# Nanobody designs against a MADF domain-containing protein

The target was a MADF domain-containing protein from Papilionoidea.

Target sequence: MAKWSEDKTIKFVSEYVVHKCLWNFKNHLYKNKQARHSSYTAIKEAMDIPGLDVNAVITEIKNIRSTYSQEVKKINDSMKSGAGADSIYRPSVKWFDILHDVLRSVNLENRRRVIWYDFFLT

Starting nanobody, numbered sequentially along the chain: EVQLVESGGGVVQPGGSLRLSCVASRITVSTYSIAWYRQTPGNQRDWLATILSNGNTYYADSVKGRFTVSRDNAKNTVYLQMNSLRPEDTALYYCRDYFENYWGQGTLVTVSS

Predicted starting complex, target first:
């Protein structure tokens, strides 16, 4: 996939987060293939980028989620160093907080270590 | 049911200012990300600005430096302050809730000399 501007990536993440079946394992449609495909199609249509197809949308979601997981790991690793609150890693990708904002309730139930990052941002 | 109601639109000369309001009911604006979009006839809705639950803000390049999103939790309201308005800012403006994907009905801004 060609490299997108920061604004386009923010728009993409913003469209992704409104489709709970694509990321919320507690959503009743999480494993529903038709609902997931409809969500990918909706993202494609909202982005309105020539040549963007559903496969490219799926690939970009995988890239976004992989980057998100790496940023969460950096946060968690920085907490293990014992250097205190001022040295906790802060992600620089602007879309991280948009995705984190919707995932934190799921993260609170399964990945409590990321709660510490949210605490310092409030 | 969740409702988002935009207001504050109107007619203004280029270089002028307007403040839009997005009043929410049945959701708390500080719990979820709220965003502003705008739409011209025949086009998709364009993202403009987002305010996260933690208060951080993000802006599209086309409005950065001219528009400011803010929130008043006591009034359950998100604002869009629009300064240095240009004719290309003429559009129907919407607020959007990112968690439940609700949209308001929009408020019209017309910038013309």
């Amino acid at each position: 996939m060609a490299k997108w501007s920061e604004d386009k990536t923010i728009k993409f993440v913003s469209e992704y987060v409104v489709h709970k079946c694509l990321w919320n394992f507690k959503n009743h449609l999480y494993k529903n293939k038709q609902a997931r495909h409809s969500s990918y199609t909706a993202i494609k249509e909202a982005m309105d980028i020539p040549g963007l197809d559903v496969n490219a949308v799926i690939t970009e979601i995988k890239n976004i989620r992989s980057t998100y997981s790496q940023e969460v790991k950096k946060i968690n690793d920085s907490m293990k160093s014992g250097a205190g609150a001022d040295s906790i890693y802060r992600p620089s990708v602007k879309w991280f907080d948009i995705l984190h904002d919707v995932l934190r309730s799921v993260n609170l139930e399964n990945r409590r270590r990321v709660i510490w990052y949210d605490f310092f941002l409030t | 049911e969740v409702q988002l109601v935009e207001s504050g639109g109107g007619v203004v000369q280029p270089g002028g200012s307007l403040r839009l309001s997005c009043v929410a009911s049945r959701i708390t604006v500080s719990t979820y990300s709220i965003a502003w979009y705008r739409q011209t006839p025949g086009n998709q809705r364009d993202w403009l600005a987002t305010i996260l639950s933690n208060g951080n803000t993000y802006y599209a390049d086309s409005v950065k430096g001219r528009f400011t999103v803010s929130r008043d939790n006591a009034k359950n309201t998100v604002y869009l302050q629009m300064n240095s308005l240009r004719p290309e800012d003429t559009a129907l403006y919407y607020c959007r809730d990112y968690f439940e994907n609700y949209w308001g009905q929009g408020t019209l801004v017309t910038v013309s000399s």

All structures and outcomes here were computed predictions, and none was confirmed by experiment.

## CDR2 against target Asp97 and Ile98

The first design put Leu52Arg into the starting nanobody, the initial template, whose Leu52 rested against target Asp97 and Ile98. Against the template, Leu52Arg lost heavily on predicted binding. The complex could not be placed reliably, so no new contacts could be read. A long, charged side chain may have suited the hydrophobic Ile98 poorly, despite the acid nearby.

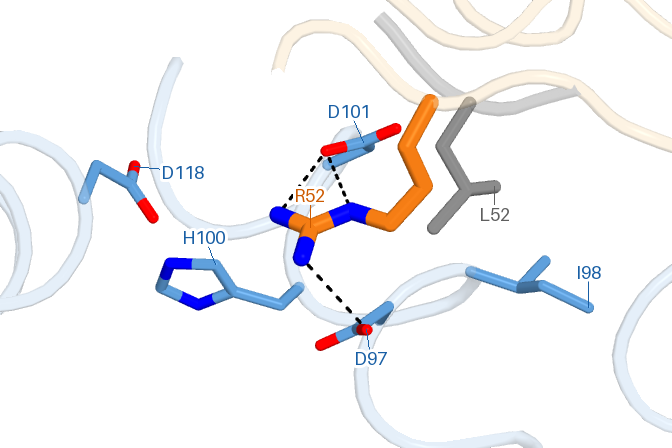
Leu52Arg near target Asp97, Ile98 and Asp101, with the old side chain gray, the new one orange and target residues blue. Dashes in these pictures mark polar contacts in a single prediction; the discussion ignores those that don't recur across predictions.

Leu52Gln/Tyr58Lys replaced the same leucine along with Tyr58, which lay against target Lys94 and hydrogen-bonded to Asp97. The pair left the nanobody a much weaker predicted binder. Again no dependable binding geometry emerged. Making both positions more polar probably cost hydrophobic contact, though neither edit could be blamed alone.

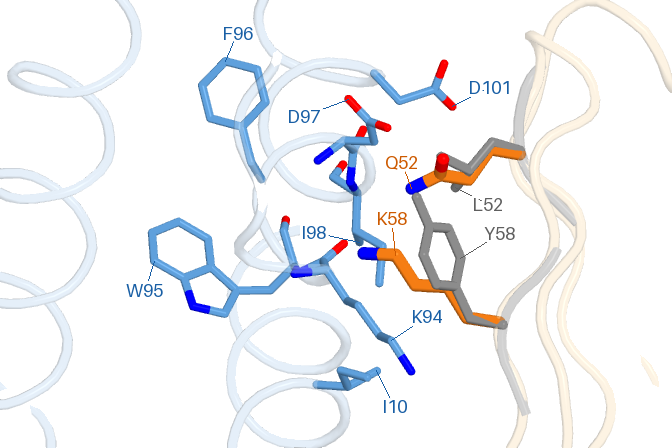
Leu52Gln/Tyr58Lys laid onto the template's pose, near target Lys94, Asp97 and Ile98.

Tyr58Ile changed only the tyrosine that met target Lys94 and Asp97. With this edit, predicted affinity rose sharply, and the design became the template. Ile58 gave up the hydrogen bond, kept Lys94 and reached target Ile98, while binder Ser53 gained a backbone hydrogen bond to target Asp101. A compact hydrophobic group apparently served better here than the tyrosine's ring and hydroxyl.

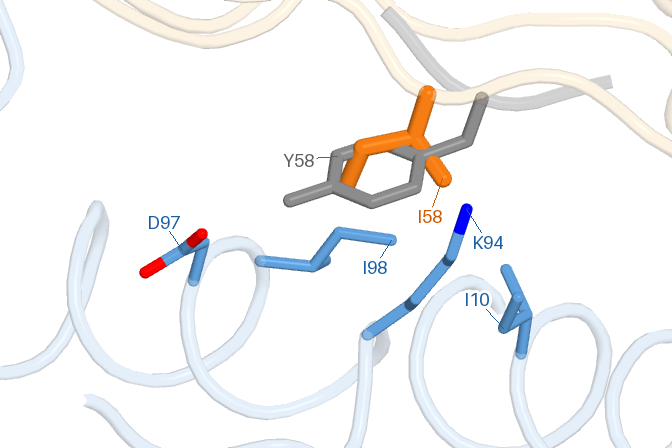
Tyr58Ile among target Ile10, Lys94, Asp97 and Ile98.

## CDR1 and CDR3

Tyr32Leu/Arg96Phe altered a CDR1 tyrosine that grazed target Asp101 and a CDR3 arginine that formed a salt bridge with target Glu15 and touched Val18. Modelled binding trailed the template's by a wide margin. Leu32 found no lasting partner, Phe96 kept only Val18, and the nanobody shifted on the target. The lost salt bridge was a plausible cause, but was not tested separately.

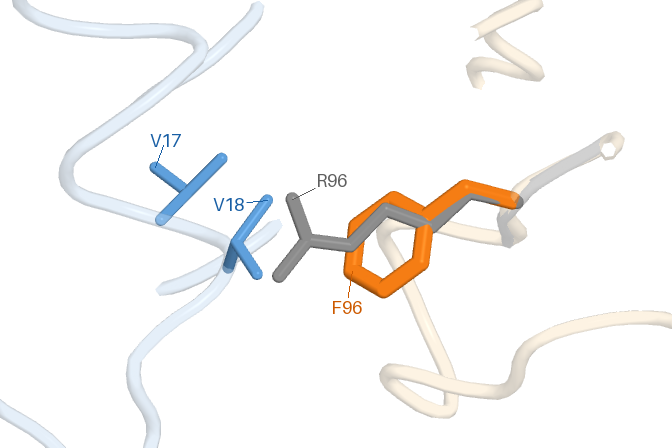
Arg96Phe beside target Val17 and Val18, with the old binder laid onto the new pose.

Tyr98Asp replaced a CDR3 ring that hydrogen-bonded to target Ser14 and nestled among Ser14, Val17, Val18 and Ile98. Introduced into the template, it produced a predicted loss in binding. Asp98 touched only target Val102 and sat near the negative Asp101, apparently trading a well-filled hydrophobic patch for charge repulsion.

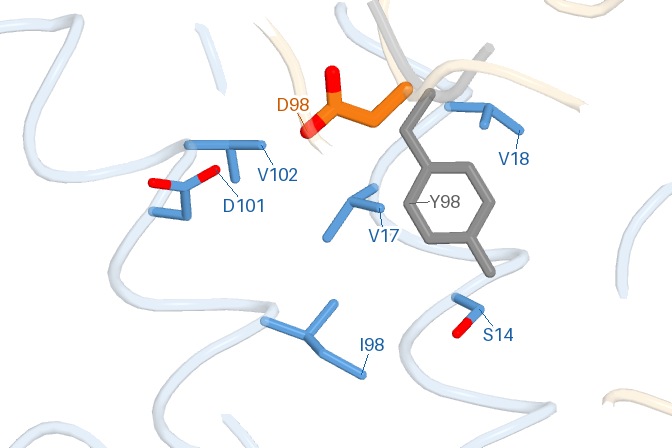
Tyr98Asp with target Ser14, Val17, Val18, Ile98, Asp101 and Val102.

## The loops around target Asp101

Tyr32Val shortened the CDR1 residue that brushed target Asp101. It roughly tied with the template on predicted binding and was not kept. Val32 made the same glancing contact, although binder Ser53 lost its backbone bond to Asp101. The ring seemed to contribute little in this template.

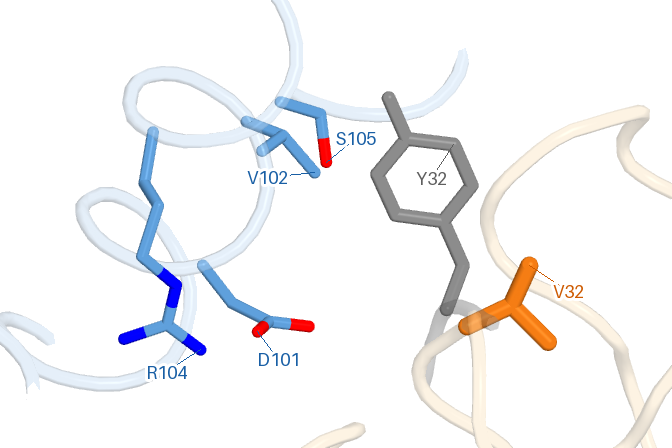
Tyr32Val near target Asp101, Val102, Arg104 and Ser105.

Ser53Gln lengthened a CDR2 serine that hydrogen-bonded to target Asp101 and Arg104. The edit left a weaker binder in the prediction. Gln53 only skimmed those residues, binder Ser33 lost its backbone bond to Asp101, and binder Tyr98 came off target Ile98. Glutamine was probably too long to reproduce serine's close-range bonds.

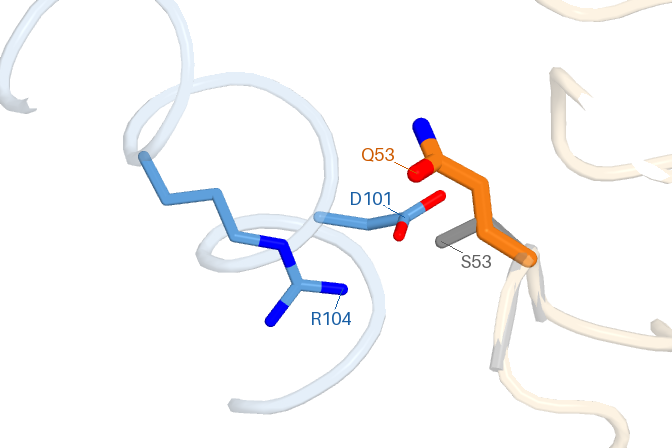
Ser53Gln beside target Asp101 and Arg104.

Tyr32Glu/Tyr98Phe put an acid where Tyr32 grazed target Asp101 and removed the Tyr98 hydroxyl that bonded to target Ser14. Computed affinity fell steeply. Glu32 had no stable contact, Phe98 retained only target Ser14 and Val18, and binder Ser33 and Ser53 lost their backbone bonds to Asp101. The missing hydroxyl, repulsion between the acids, or both could have been responsible.

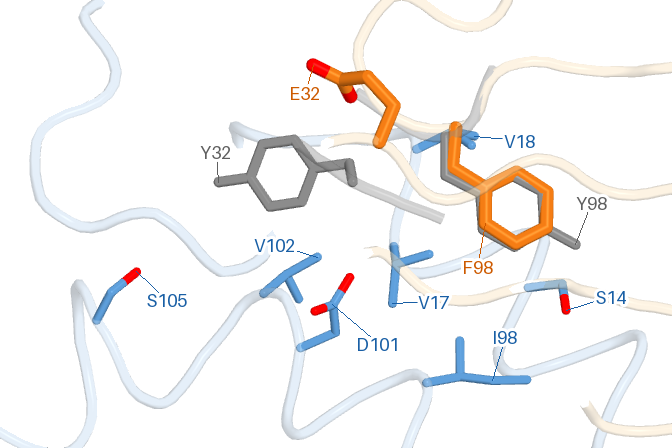
Tyr32Glu/Tyr98Phe with target Ser14, Val18, Ile98 and Asp101.

Ser53Tyr placed a ring where the serine had bonded to target Asp101 and Arg104. The variant's predicted binding fell short of the template's. Tyr53 leaned on both residues but hydrogen-bonded to target Asp118 instead, which apparently did not repay the bonds it displaced.

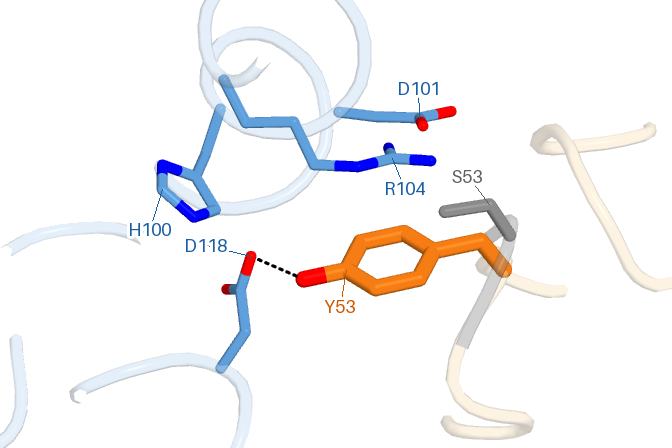
Ser53Tyr near target Asp101, Arg104 and Asp118.

Ser53Ala/Arg96Leu removed the hydroxyl facing target Asp101 and Arg104, and the charge paired with target Glu15. Together they produced a large loss in modelled binding. Ala53 scarcely reached its former partners, Leu96 merely brushed target Val18, and framework contacts rearranged. Losing polar anchors on both target helices likely explained this, with each edit's share unknown.

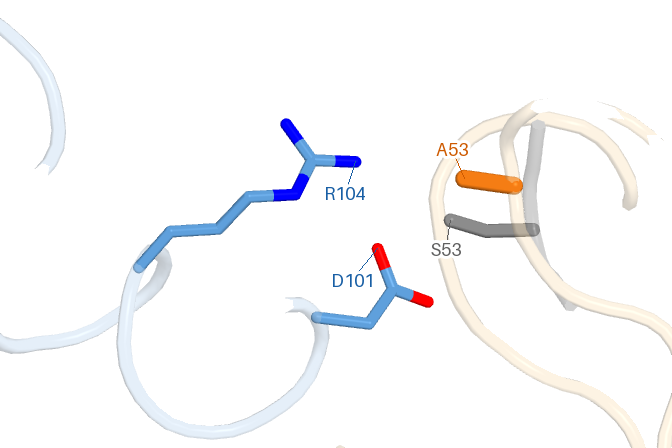
Ser53Ala beside target Asp101 and Arg104.

## The rim at target Lys20 and Leu121

Asn56Asp/Phe99Leu changed a CDR2 asparagine bonded to the backbone of target Leu121 and a CDR3 phenylalanine lying along target Lys20. The pair lost to the template on predicted binding. Asp56 held no steady contact, and Leu99 kept a backbone hydrogen bond to Lys20 without the packing. Either loss could have mattered: aspartate lacks asparagine's donor group, and leucine offers less surface than a ring.

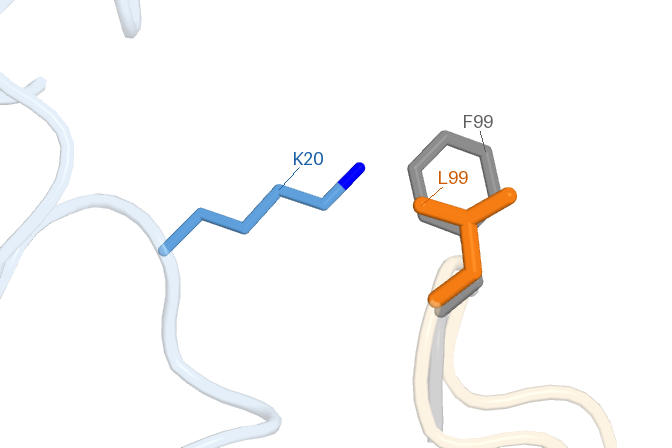
Phe99Leu beside target Lys20.

## The centre around target Ile98 and Val102

Ser33Gly/Leu52Ile edited a CDR1 serine hydrogen-bonded to target Asp101 and the leucine on target Asp97 and Ile98. It left the nanobody a stronger predicted binder and became the template. Gly33 gave up the bonds, but Ile52 added Asp101 to the leucine's contacts, and binder Thr50 reached target Ile98. The smaller residue and altered branching may together have let CDR2 settle closer.

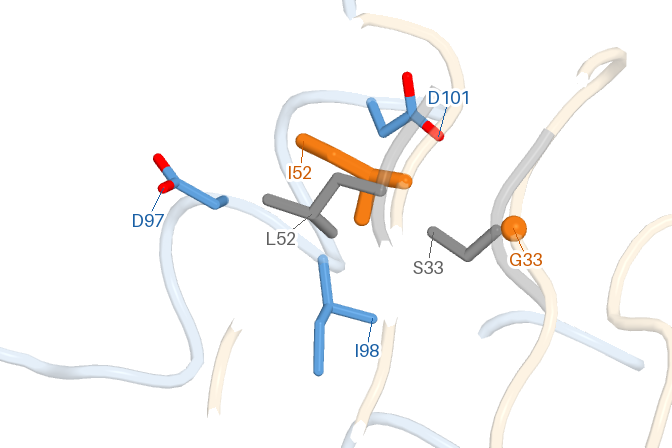
Ser33Gly/Leu52Ile against target Asp97, Ile98 and Asp101.

Tyr98Trp enlarged the ring seated among target Ser14, Val17, Val18 and Ile98. With tryptophan in place, expected affinity dropped sharply. Trp98 touched the same residues without the Ser14 hydrogen bond, and binder Thr50 and Ile52 both lost target Ile98. The bulkier ring probably pushed its neighbours off the patch.

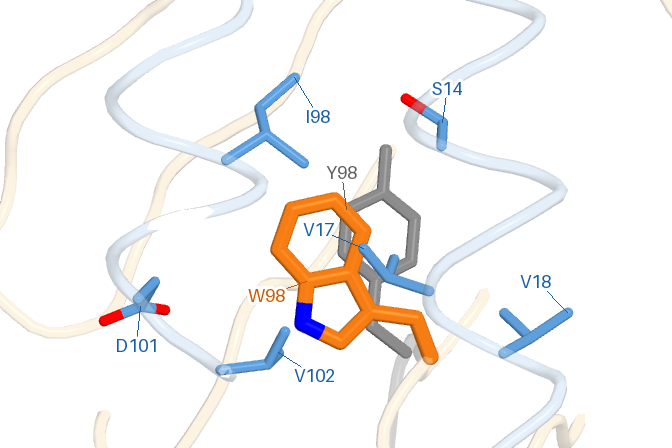
Tyr98Trp among target Ser14, Val17, Val18 and Ile98.

Tyr32Val/Ile34Met changed Tyr32, which in this template rested on target Trp23 and Val102, and Ile34, which had no regular target contact. Predicted binding surpassed the template's, and both edits were carried forward. Val32 only grazed target Asp101, Met34 found no partner, and binder Ser53 lost its bond to target Arg104, so the contacts did not explain the gain. Met34 might have adjusted the nanobody's internal packing, but the earlier Tyr32Val tie came from a different template and could not settle the credit.

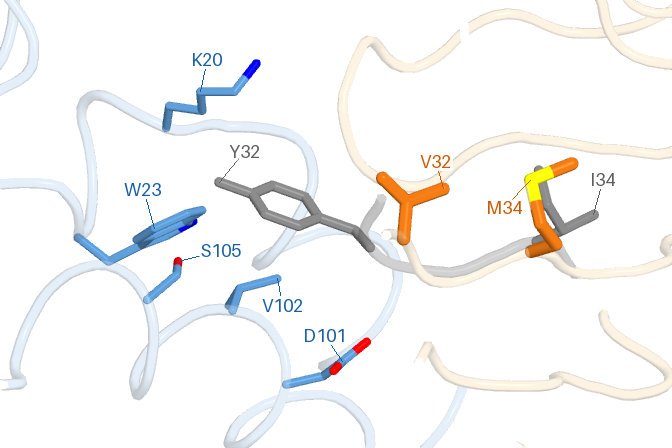
Tyr32Val/Ile34Met with target Trp23, Asp101 and Val102.

## CDR2 near target Asp101 and Arg104

Ser53Trp/Phe99Glu replaced the serine bonded to target Asp101 and the ring against target Lys20. This design lost to the template on computed binding. Trp53 hydrogen-bonded to Asp101 and touched target Arg104 and Asp118, while Glu99 formed a salt bridge with Lys20. These gains apparently did not offset the lost backbone bond at position 53 and ring packing at position 99.

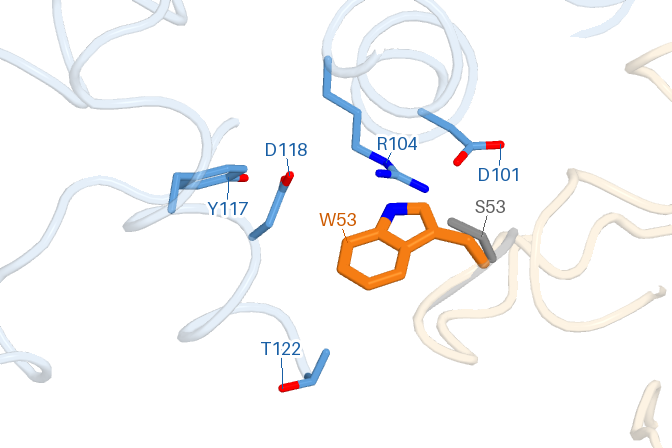
Ser53Trp near target Asp101, Arg104 and Asp118.

Thr50Tyr/Ile52Lys changed two residues covering target Ile98, with Ile52 also meeting Asp97 and Asp101. The result was a weaker predicted binder. Tyr50 kept Ile98 and bonded to Asp101. Lys52 formed a salt bridge with Asp97, but left Ile98 and approached the positive target Arg104. Repulsion and lost hydrophobic contact may have outweighed the new bonds, though Tyr50's bulk could also have contributed.

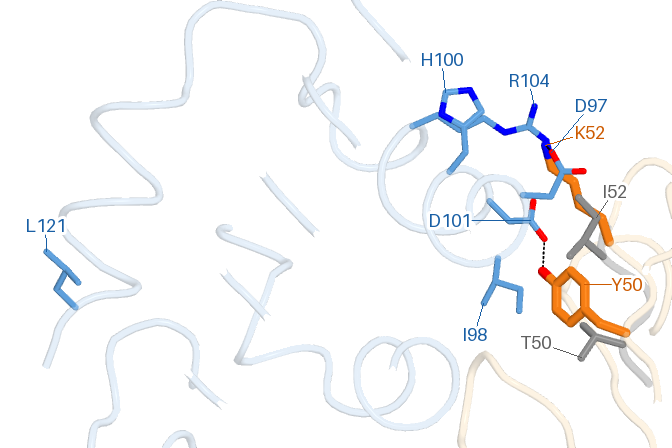
Thr50Tyr/Ile52Lys with target Asp97, Ile98, Asp101 and Arg104.

Ile52Pro/Asn54Gln replaced the isoleucine on target Asp97, Ile98 and Asp101, plus an asparagine with no settled contact. In the template, the pair produced a loss in predicted binding. Pro52 retained only Asp97, while Gln54 gained a backbone bond to Asp101 and touched target Arg104. Proline probably covered the helix less well and may have reshaped the loop, but its effect was not isolated.

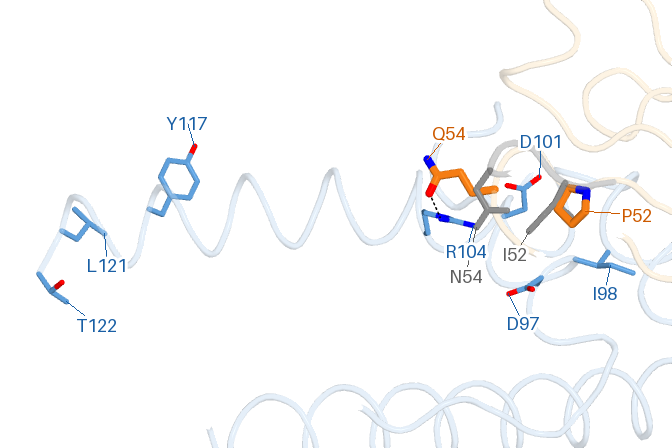
Ile52Pro/Asn54Gln near target Asp97, Ile98, Asp101 and Arg104.

## The whole interface

The best design carried Tyr32Val/Ser33Gly/Ile34Met/Leu52Ile/Tyr58Ile. Its interface was modelled with confidence, and its predicted binding far exceeded that of the start.

Final sequence: EVQLVESGGGVVQPGGSLRLSCVASRITVSTVGMAWYRQTPGNQRDWLATIISNGNTIYADSVKGRFTVSRDNAKNTVYLQMNSLRPEDTALYYCRDYFENYWGQGTLVTVSS

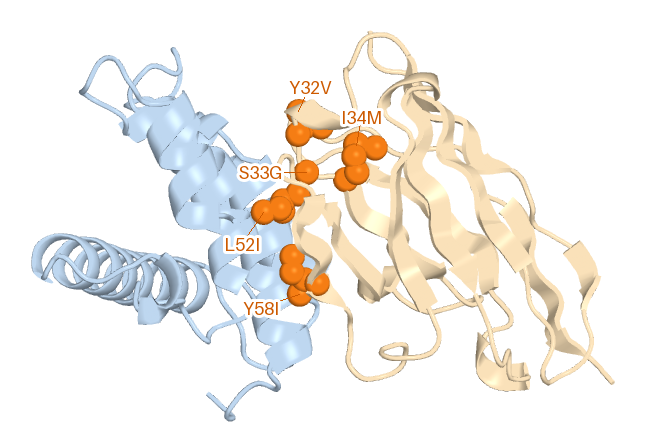
The final complex, with the target pale blue, the binder pale orange and side chains that differ from the start as orange spheres.

The predictions favored compact side chains over target Ile98: isoleucine at binder positions 52 and 58, supported by Thr50. Beside them, they favored a small hydrogen-bonding serine at position 53, facing target Asp101. In CDR3, the preferred set was Tyr98, with its ring on the hydrophobic patch and its hydroxyl at target Ser14, Arg96 paired with target Glu15, and Phe99 and the unedited Glu100 at target Lys20. Val32, Gly33 and Met34 in CDR1 were favored only as parts of paired edits.

The predictions disfavored larger residues at binder position 53 and aspartate or tryptophan at 98. Designs that put charged, polar or proline residues at 52, or removed Arg96, also fared worse, although most carried a second edit. New salt bridges did not rescue designs that gave up existing hydrophobic packing.